# Tuning a minibinder against a halobacterial Tat signal domain protein

The target is a Tat (twin-arginine translocation) pathway signal sequence domain-containing protein from Halobacteria, possibly a single domain of it.

Target sequence: MSLPTRRRFLQAGFLTASVGSSGCLGLFESYPQTGLLLVNWGGEQPRTVVVRVTDTDDETLYHDTLTVPADGRLERENIVDTGPINVSAYVEGNPEFPFDRFFDFAGCRAARPVITVRNGVVTRIGKQDTCRPDEEPHD

The site spans strands and loops, and it is met by a 90-residue minibinder.

Starting binder: DHELIKKLTKVFKKYAEENDLDDPEATKKAYKDFEKLVKELAEGYGYSDIKIKVMPNDNGEWILVIKMFKKNDDGELEQHIVLINKDGLQ

A model of the two together, with the target as the first chain:
């Protein structure tokens, strides 16, 4: 049994983590393929948003510069599939006004942060998720 | 906070009336004084880590943008972003 080289893991398609994980007690949490939604609320012009998603070690998991149409939306799928995450976003031209929010989507079947832009500033980072119902007993 | 917003609106309105906001070099000193006053006002209402910018909104109207933090009833820091034009909250 050998540890696989990182070249195959960086291809993302070779999952030699398969065999080495058997001793991990099965404690790894299941995370959805997390999406992203940007909304330009009532905007008269398109806005370019810089989005950075990091893990708890501040390592970048996703980074993109996205232009949201005037009064429109922009969707992305599968930006990350691990967690917990911190989402940081700012509108280009206004880097001193980032908005940051932490999310832990462990156990959710679907999830996406929702970045709302108004008047050229990110004013909210919310979410849409499908997780356990509030009324179900926890354990 | 309603009262803070009223005070900030008055301060911003005066700043915007007395300065040519299209000329940031000509307003540089006035902006520093304005920024200090805005931060002092917000701190007086319990806010911290205050950052501001004067910029046009989506309609080209000048607004004051304020990012600041305050502890909620649960003791957690909450981020507040406030956008003010000459007439009040956007």
């Amino acid at each position: 049994m050998s540890l696989p080289t990182r070249r195959r893991f960086l291809q993302a398609g070779f999952l030699t983590a398969s065999v080495g994980s058997s001793g991990c007690l099965g404690l790894f949490e299941s995370y959805p393929q997390t999406g992203l939604l940007l909304v330009n609320w009532g905007g008269e012009q398109p806005r370019t948003v810089v989005v950075r998603v990091t893990d708890t070690d501040d390592e970048t998991l996703y980074h993109d510069t996205l232009t949201v149409p005037a009064d429109g939306r922009l969707e992305r799928e599968n930006i990350v599939d691990t967690g917990p995450i911190n989402v940081s976003a700012y509108v280009e031209g206004n880097p001193e006004f980032p908005f940051d929010r932490f999310f832990d989507f462990a156990g959710c079947r679907a999830a996406r942060p929702v970045i709302t832009v108004r008047n050229g500033v990110v004013t909210r980072i919310g979410k849409q998720d499908t997780c356990r119902p509030d009324e179900e007993p926890h354990d | 906070d309603h009262e803070l917003i009223k005070k900030l609106t008055k301060v911003f309105k005066k700043y915007a009336e007395e300065n040519d906001l299209d000329d940031p070099e000509a307003t540089k000193k006035a902006y520093k004084d304005f920024e200090k006053l805005v931060k002092e006002l917000a701190e007086g209402y319990g806010y911290s880590d205050i950052k501001i910018k004067v910029m046009p909104n989506d309609n080209g109207e000048w607004i004051l943008v304020i990012k600041m933090f305050k502890k909620n009833d649960d003791g957690e820091l909450e981020q507040h972003i406030v956008l003010i034009n000459k007439d009040g909250l956007q």

On the target, F97, P98, F99 and V121 offer hydrophobic surface, while E44, R47, N94, E96 and N119 offer charged and polar groups. The starting binder faces them with three strands and a loop. Every structure and binding outcome described here is computed, not measured. Each step mutates the baseline, meaning the best design so far, and all mutations are in the binder.

## Step 1: I52T+D58A

Binder I52, on the first strand, grazes target F97. Loop residue D58 forms a salt bridge with target R47, lies against G43 and hydrogen-bonds with N119. Predicted affinity falls, so the baseline stands. T52 still grazes F97, but A58 only brushes target E44 and N119. Losing the aspartate's polar contacts is the likelier cause.

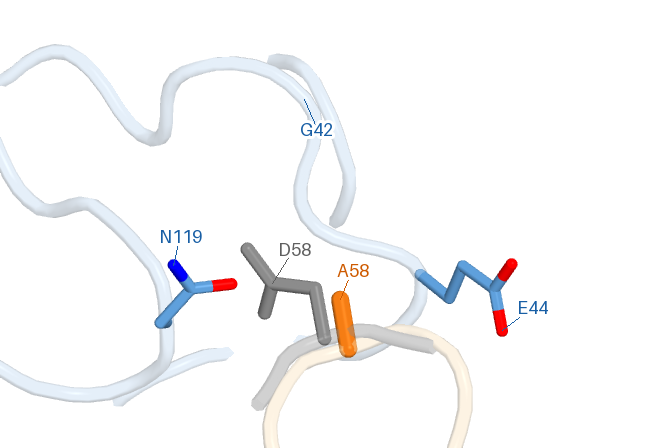
D58A near target G42, E44 and N119, with the old binder overlaid on the new pose, the old side chain gray, the new one orange and target residues blue. Only one of the repeated predictions is pictured each time, with dashes for its possible hydrogen bonds; the discussion ignores those that don't recur across predictions.

## Step 2: I52L+I63M

Binder I52 lies at the edge of target F97, and I63, on the second strand, rests against target N119. The pair is expected to enhance affinity and enters the baseline. Both new residues keep the old partners, so the contacts do not explain the gain. Flexible methionine may simply fit better than branched isoleucine.

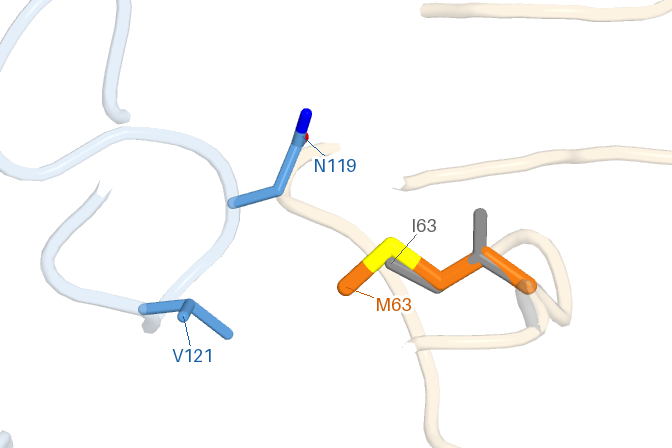
I63M beside target N119 and V121, with the old binder overlaid on the new pose.

## Step 3: K67F+Q79L

On the binder's second strand, K67 lies against target F97 and hydrogen-bonds to the P98 backbone. Q79, on the third strand, meets target F99. Predicted affinity rises, and both mutations are carried forward.

F67 now contacts target F97 and V121, while L79 stays on F99. Binder M55 gains target G120 and binder I81 gains T123, although binder V65 loses V121. Nonpolar side chains probably suit this aromatic patch well enough to outweigh the lost hydrogen bond, but neither mutation can be credited alone.

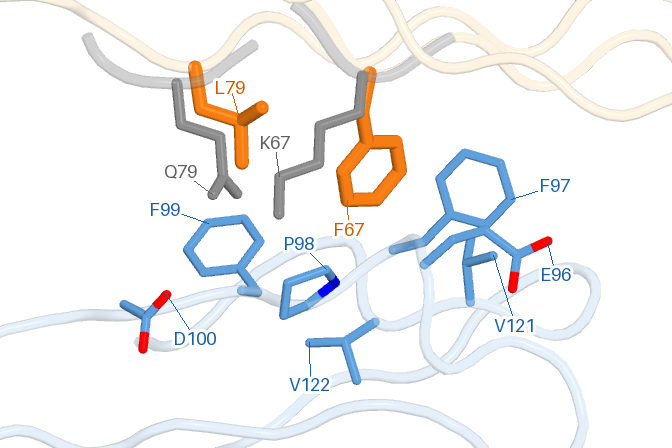
K67F+Q79L among target F97, P98, F99 and V121.

## Step 4: D58L+I81M

Binder D58 engages target R47 and N119, and third-strand I81 contacts target F99 and T123. Predicted affinity falls sharply, and the pair is discarded. No reliable complex emerges, so new contacts cannot be assigned. Leucine cannot form the salt bridge, which plausibly contributes, though M81 may also fit poorly.

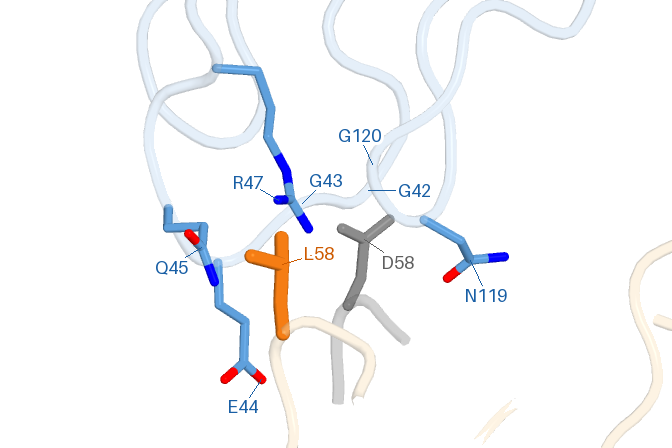
D58L near target G43, R47 and N119, with the variant placed on the earlier pose.

## Step 5: N59K+V65A

In the binder's loop, N59 skims target E44, while second-strand V65 sits against target F97. This combination is expected to enhance affinity and becomes the baseline.

K59 remains in marginal contact with E44, and A65 still meets F97. Binder M55 and L83 both gain contact with target V121. The smaller alanine may let the sheet settle closer, and lysine may add a loose attraction to the glutamate.

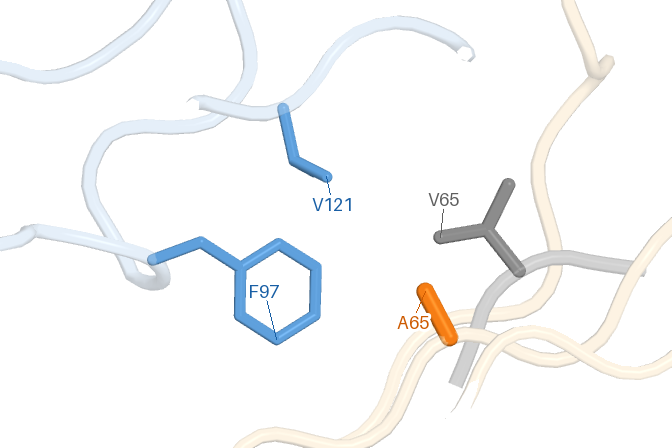
V65A next to target F97 and V121.

## Step 6: E76S+L79I

Both positions lie on the binder's third strand, where E76 has no lasting target contact and L79 touches target F99. Predicted affinity falls steeply, leaving the baseline in place. I79 still reaches F99 and S76 has no steady partner, so the contacts offer no explanation. Branching nearer the backbone at 79, or losing the charge at 76, could be responsible.

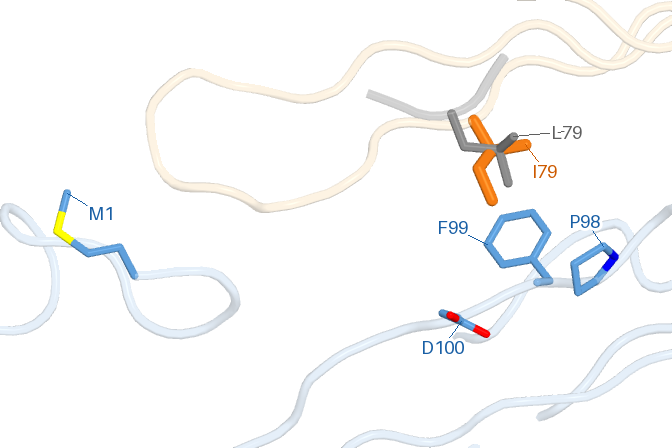
L79I beside target P98, F99 and D100.

## Step 7: D49N+K53I

Binder loop residue D49 has no steady partner. First-strand K53 forms a salt bridge with target E96, hydrogen-bonds to N94 and the G93 backbone, and leans on F97. The mutations are expected to reduce affinity greatly and are dropped. The binder cannot be placed with confidence, probably because isoleucine lacks the amino group behind those polar contacts.

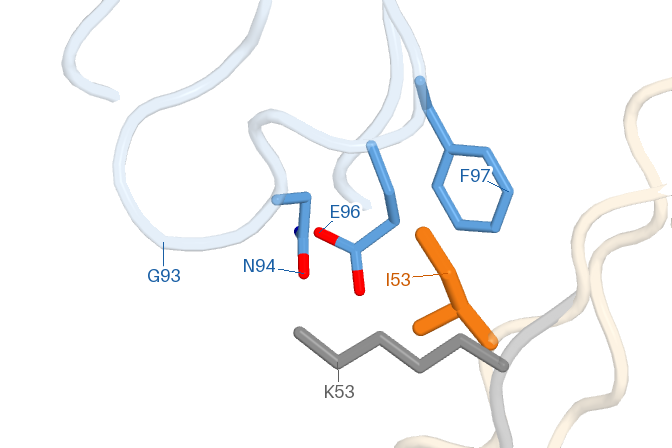
K53I near target G93, N94, E96 and F97, with the variant placed on the earlier pose.

## Step 8: K51L+E76L

K51, on the binder's first strand, lies against target F97, while E76 makes no persistent contact. Predicted affinity falls far below the baseline, and no dependable binding mode is found. Lysine may suit position 51 by offering hydrocarbon to F97 and positive charge near target E96, but the change at 76 could also be to blame.

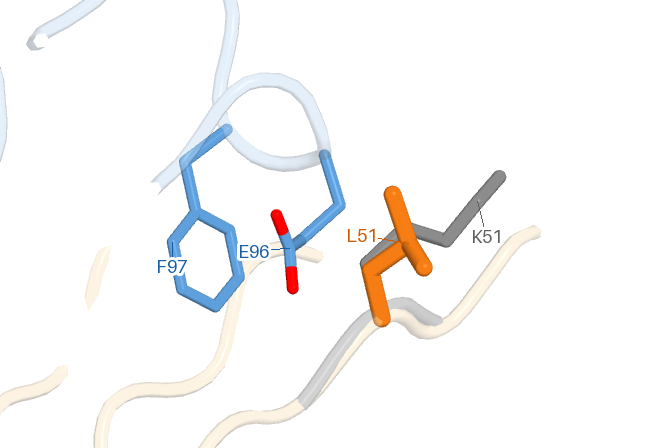
K51L near target E96 and F97, with the variant placed on the earlier pose.

## Step 9: F67Y+L83F

Binder F67 contacts target F97 and V121, and third-strand L83 also meets V121. Predicted affinity falls, and neither mutation is kept. Y67 retains F97 but trades V121 for target P98, hydrogen-bonding to its backbone. F83 spreads over target R118, N119, V121 and T123. More contacts need not mean a better fit: the added bulk may disturb the packing around V121.

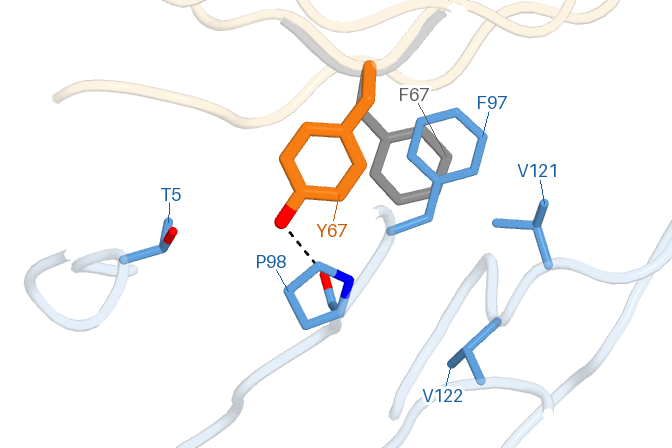
F67Y among target F97, P98, V121 and V122.

## Step 10: T27D+D58E

T27, in the binder's second helix, has no regular target contact, whereas D58 pairs with target R47 and N119. The variant is expected to reduce affinity substantially and is set aside. Its placement is uncertain. Glutamate keeps the charge but adds length, so exact reach may matter at 58, although D27 could instead destabilize the helix.

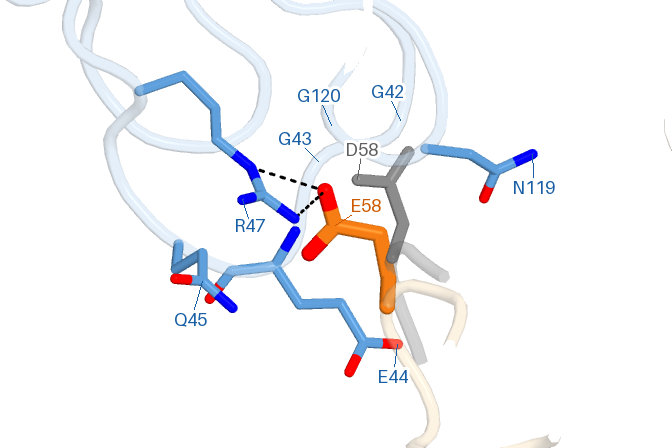
D58E near target G43, R47 and N119.

## Step 11: F67M+I81T

Binder F67 covers target F97 and V121, while I81 touches target F99 and T123. Predicted affinity falls markedly, so the baseline holds. M67 contacts F97 and P98, losing V121, and T81 keeps the old partners. Binder L83 gains target R118 and T123, but K53 loses its bond to target G93 and M55 leaves target N94 and G120. Removing the ring and adding a hydroxyl may shift the whole sheet.

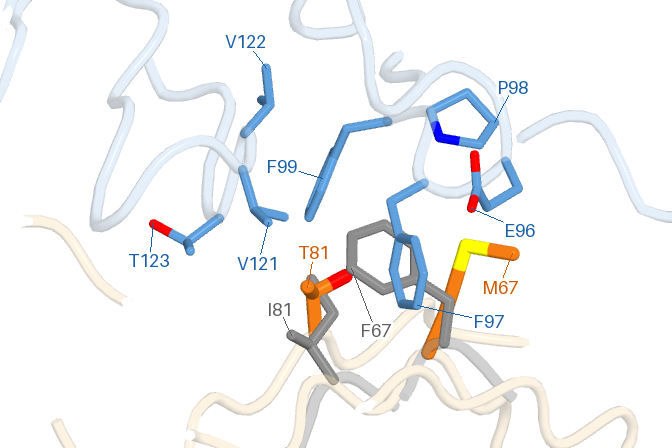
F67M+I81T among target F97, P98, F99, V121 and T123.

## Step 12: P56G+L77V

P56, on the binder's first strand, just reaches target N119, and third-strand L77 has no stable partner. Predicted affinity falls heavily, and the pair is rejected. No trustworthy complex results, which the old contacts do not explain. Replacing rigid proline with flexible glycine might loosen the approach to the D58 loop.

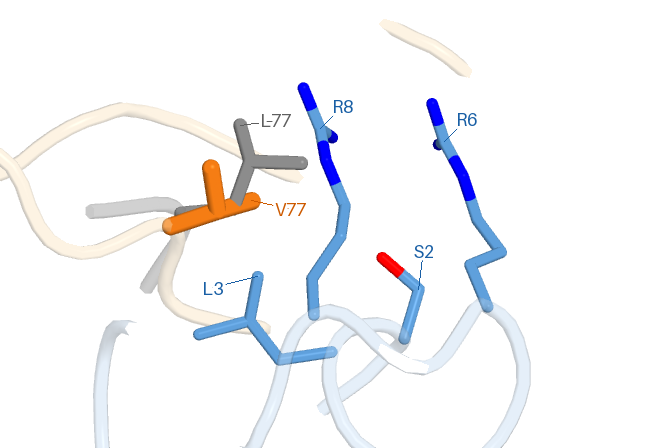
L77V near target S2, L3, R6 and R8, with the variant placed on the earlier pose.

## Step 13: N57I+F69W

On the binder, first-strand N57 rests against target N119, and second-strand F69 makes no consistent contact. These mutations are expected to reduce affinity severely and are not retained. The binding geometry is unresolved. Isoleucine may be a poor neighbor for the polar N119, or the bulky tryptophan may strain the binder's fold.

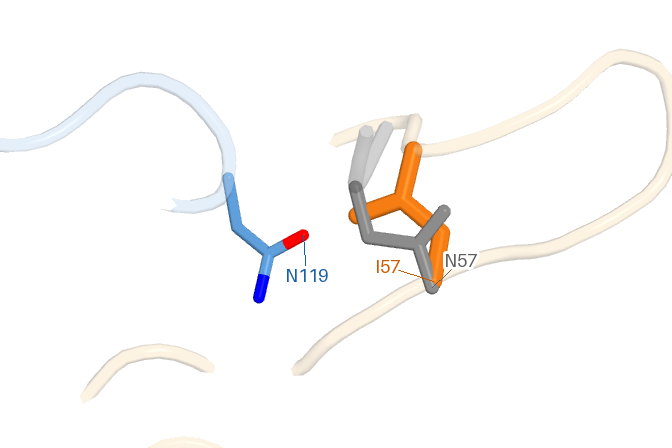
N57I beside target N119.

## Step 14: E76K+L79V

Binder E76 lacks a steady partner, and L79 lies on target F99. Predicted affinity falls a long way, and the baseline remains. V79 still touches F99, K76 finds no partner, and binder K53 adds packing against target E96, none of which accounts for the loss. As in step 6, a β-branched residue may fit poorly at 79, but both steps also remove E76.

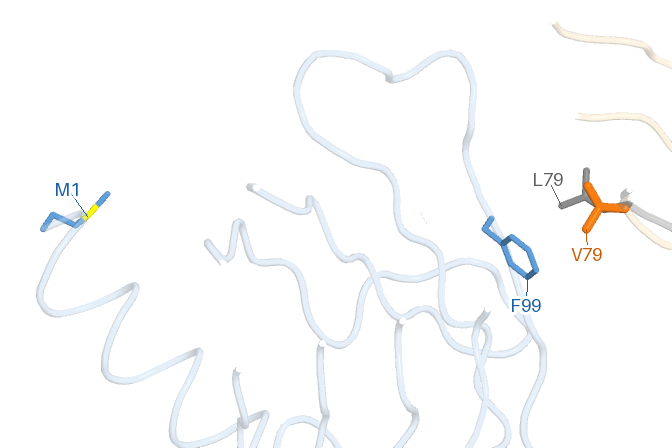
L79V beside target M1 and F99.

## Step 15: D74E+L83V

Binder loop residue D74 has no lasting contact, while L83 meets target V121. The pair is expected to reduce affinity strongly and is discarded. No convincing pose is obtained. Valine may be too short to reach V121, though an effect of E74 cannot be excluded.

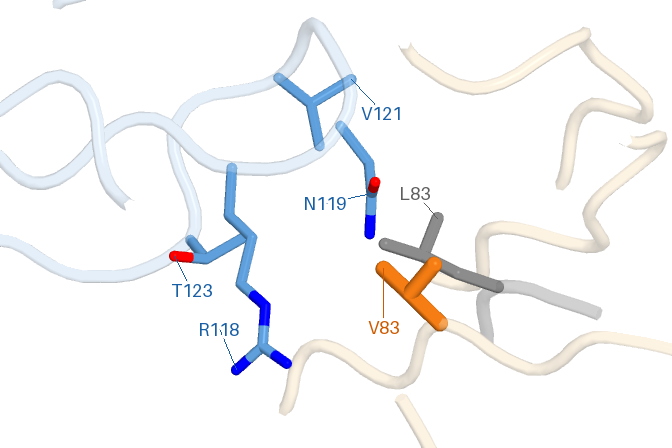
L83V near target R118, N119, V121 and T123.

## Step 16: K59E+Q90E

Binder K59 brushes target E44, and the terminal Q90 lightly touches target R118 and N119. Predicted affinity falls, so both stay as they were. E59 puts a negative charge close to E44, and E90 has no steady contact. Repulsion is a likely contributor, consistent with the gain that accompanies lysine in step 5.

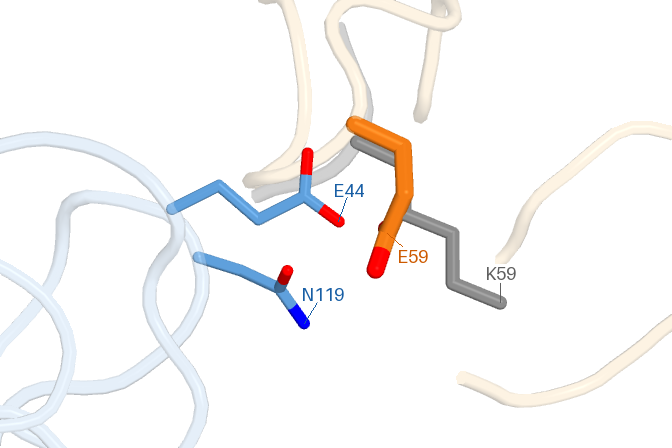
K59E near target E44 and N119.

## Step 17: F67Y+F69H

Binder F67 sits against target F97 and V121, while F69 has no regular target partner. Predicted affinity falls sharply, and the baseline is retained. Y67 touches F97 and hydrogen-bonds to the backbones of target F97 and V122, but again loses V121. H69 makes no steady contact. The loss exceeds that in step 9, hinting that F69 may support the binder's own structure.

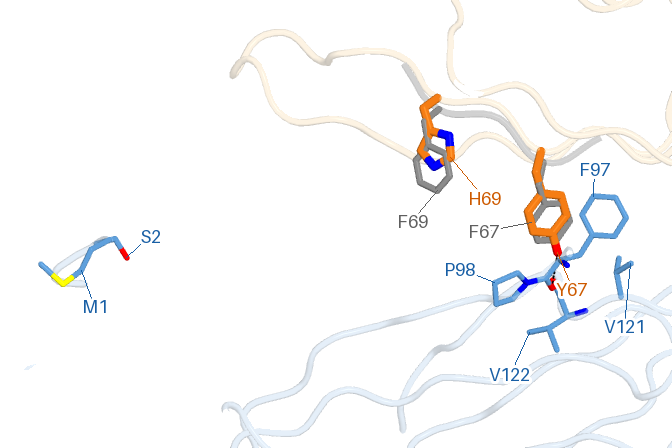
F67Y+F69H near target F97, P98, V121 and V122.

## Step 18: K59N+F67K

These mutations restore two starting residues, replacing binder K59 near target E44 and F67 on target F97 and V121. They are expected to reduce affinity greatly and are not adopted. N59 skims E44, and K67 keeps F97 and recovers its bond to the target P98 backbone. However, binder K67 and L83 both lack contact with V121, and I81 loses target T123. The hydrogen bond seems a poor exchange for that packing.

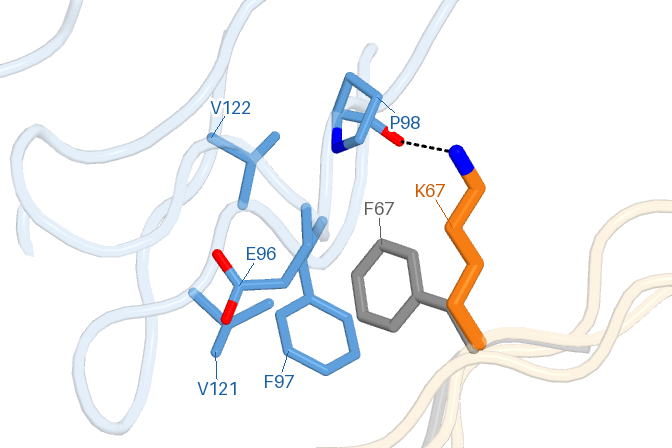
F67K among target E96, F97, P98 and V121.

## The resulting design

The best design is the baseline from step 5, carrying I52L+N59K+I63M+V65A+K67F+Q79L. Its predicted affinity is far above that of the start, and its interface is modelled with confidence.

Final binder: DHELIKKLTKVFKKYAEENDLDDPEATKKAYKDFEKLVKELAEGYGYSDIKLKVMPNDKGEWMLAIFMFKKNDDGELELHIVLINKDGLQ

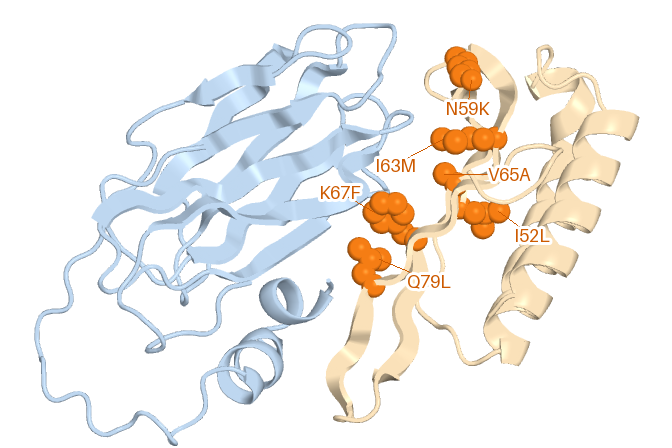
The final complex, with the target pale blue, the binder pale orange and side chains that differ from the start as orange spheres.

## What this target wants from a binder

The predictions favor a hydrophobic sheet face held by two polar anchors. One anchor is binder K53, which engages target G93, N94 and E96. The other is binder D58, which engages target R47 and N119, with N57 and M63 also resting on N119. Lysine is preferred at binder position 59, near target E44.

On the hydrophobic face, binder F67 and M55 span target F97 and V121, while a small A65 and the long K51 side chain also meet F97. Binder L79 and I81 cover target F99, and L83 reaches V121.

Because mutations come in pairs, these preferences remain inferences. The predictions argue against replacing either anchor, even with glutamate at 58, and against negative charge at 59, β-branching at 79, a polar residue at 81 or resizing 83. They also counsel care with binder P56, F69 and E76, despite their scant target contact. At position 67, they favor keeping phenylalanine against target V121 over gaining a backbone hydrogen bond.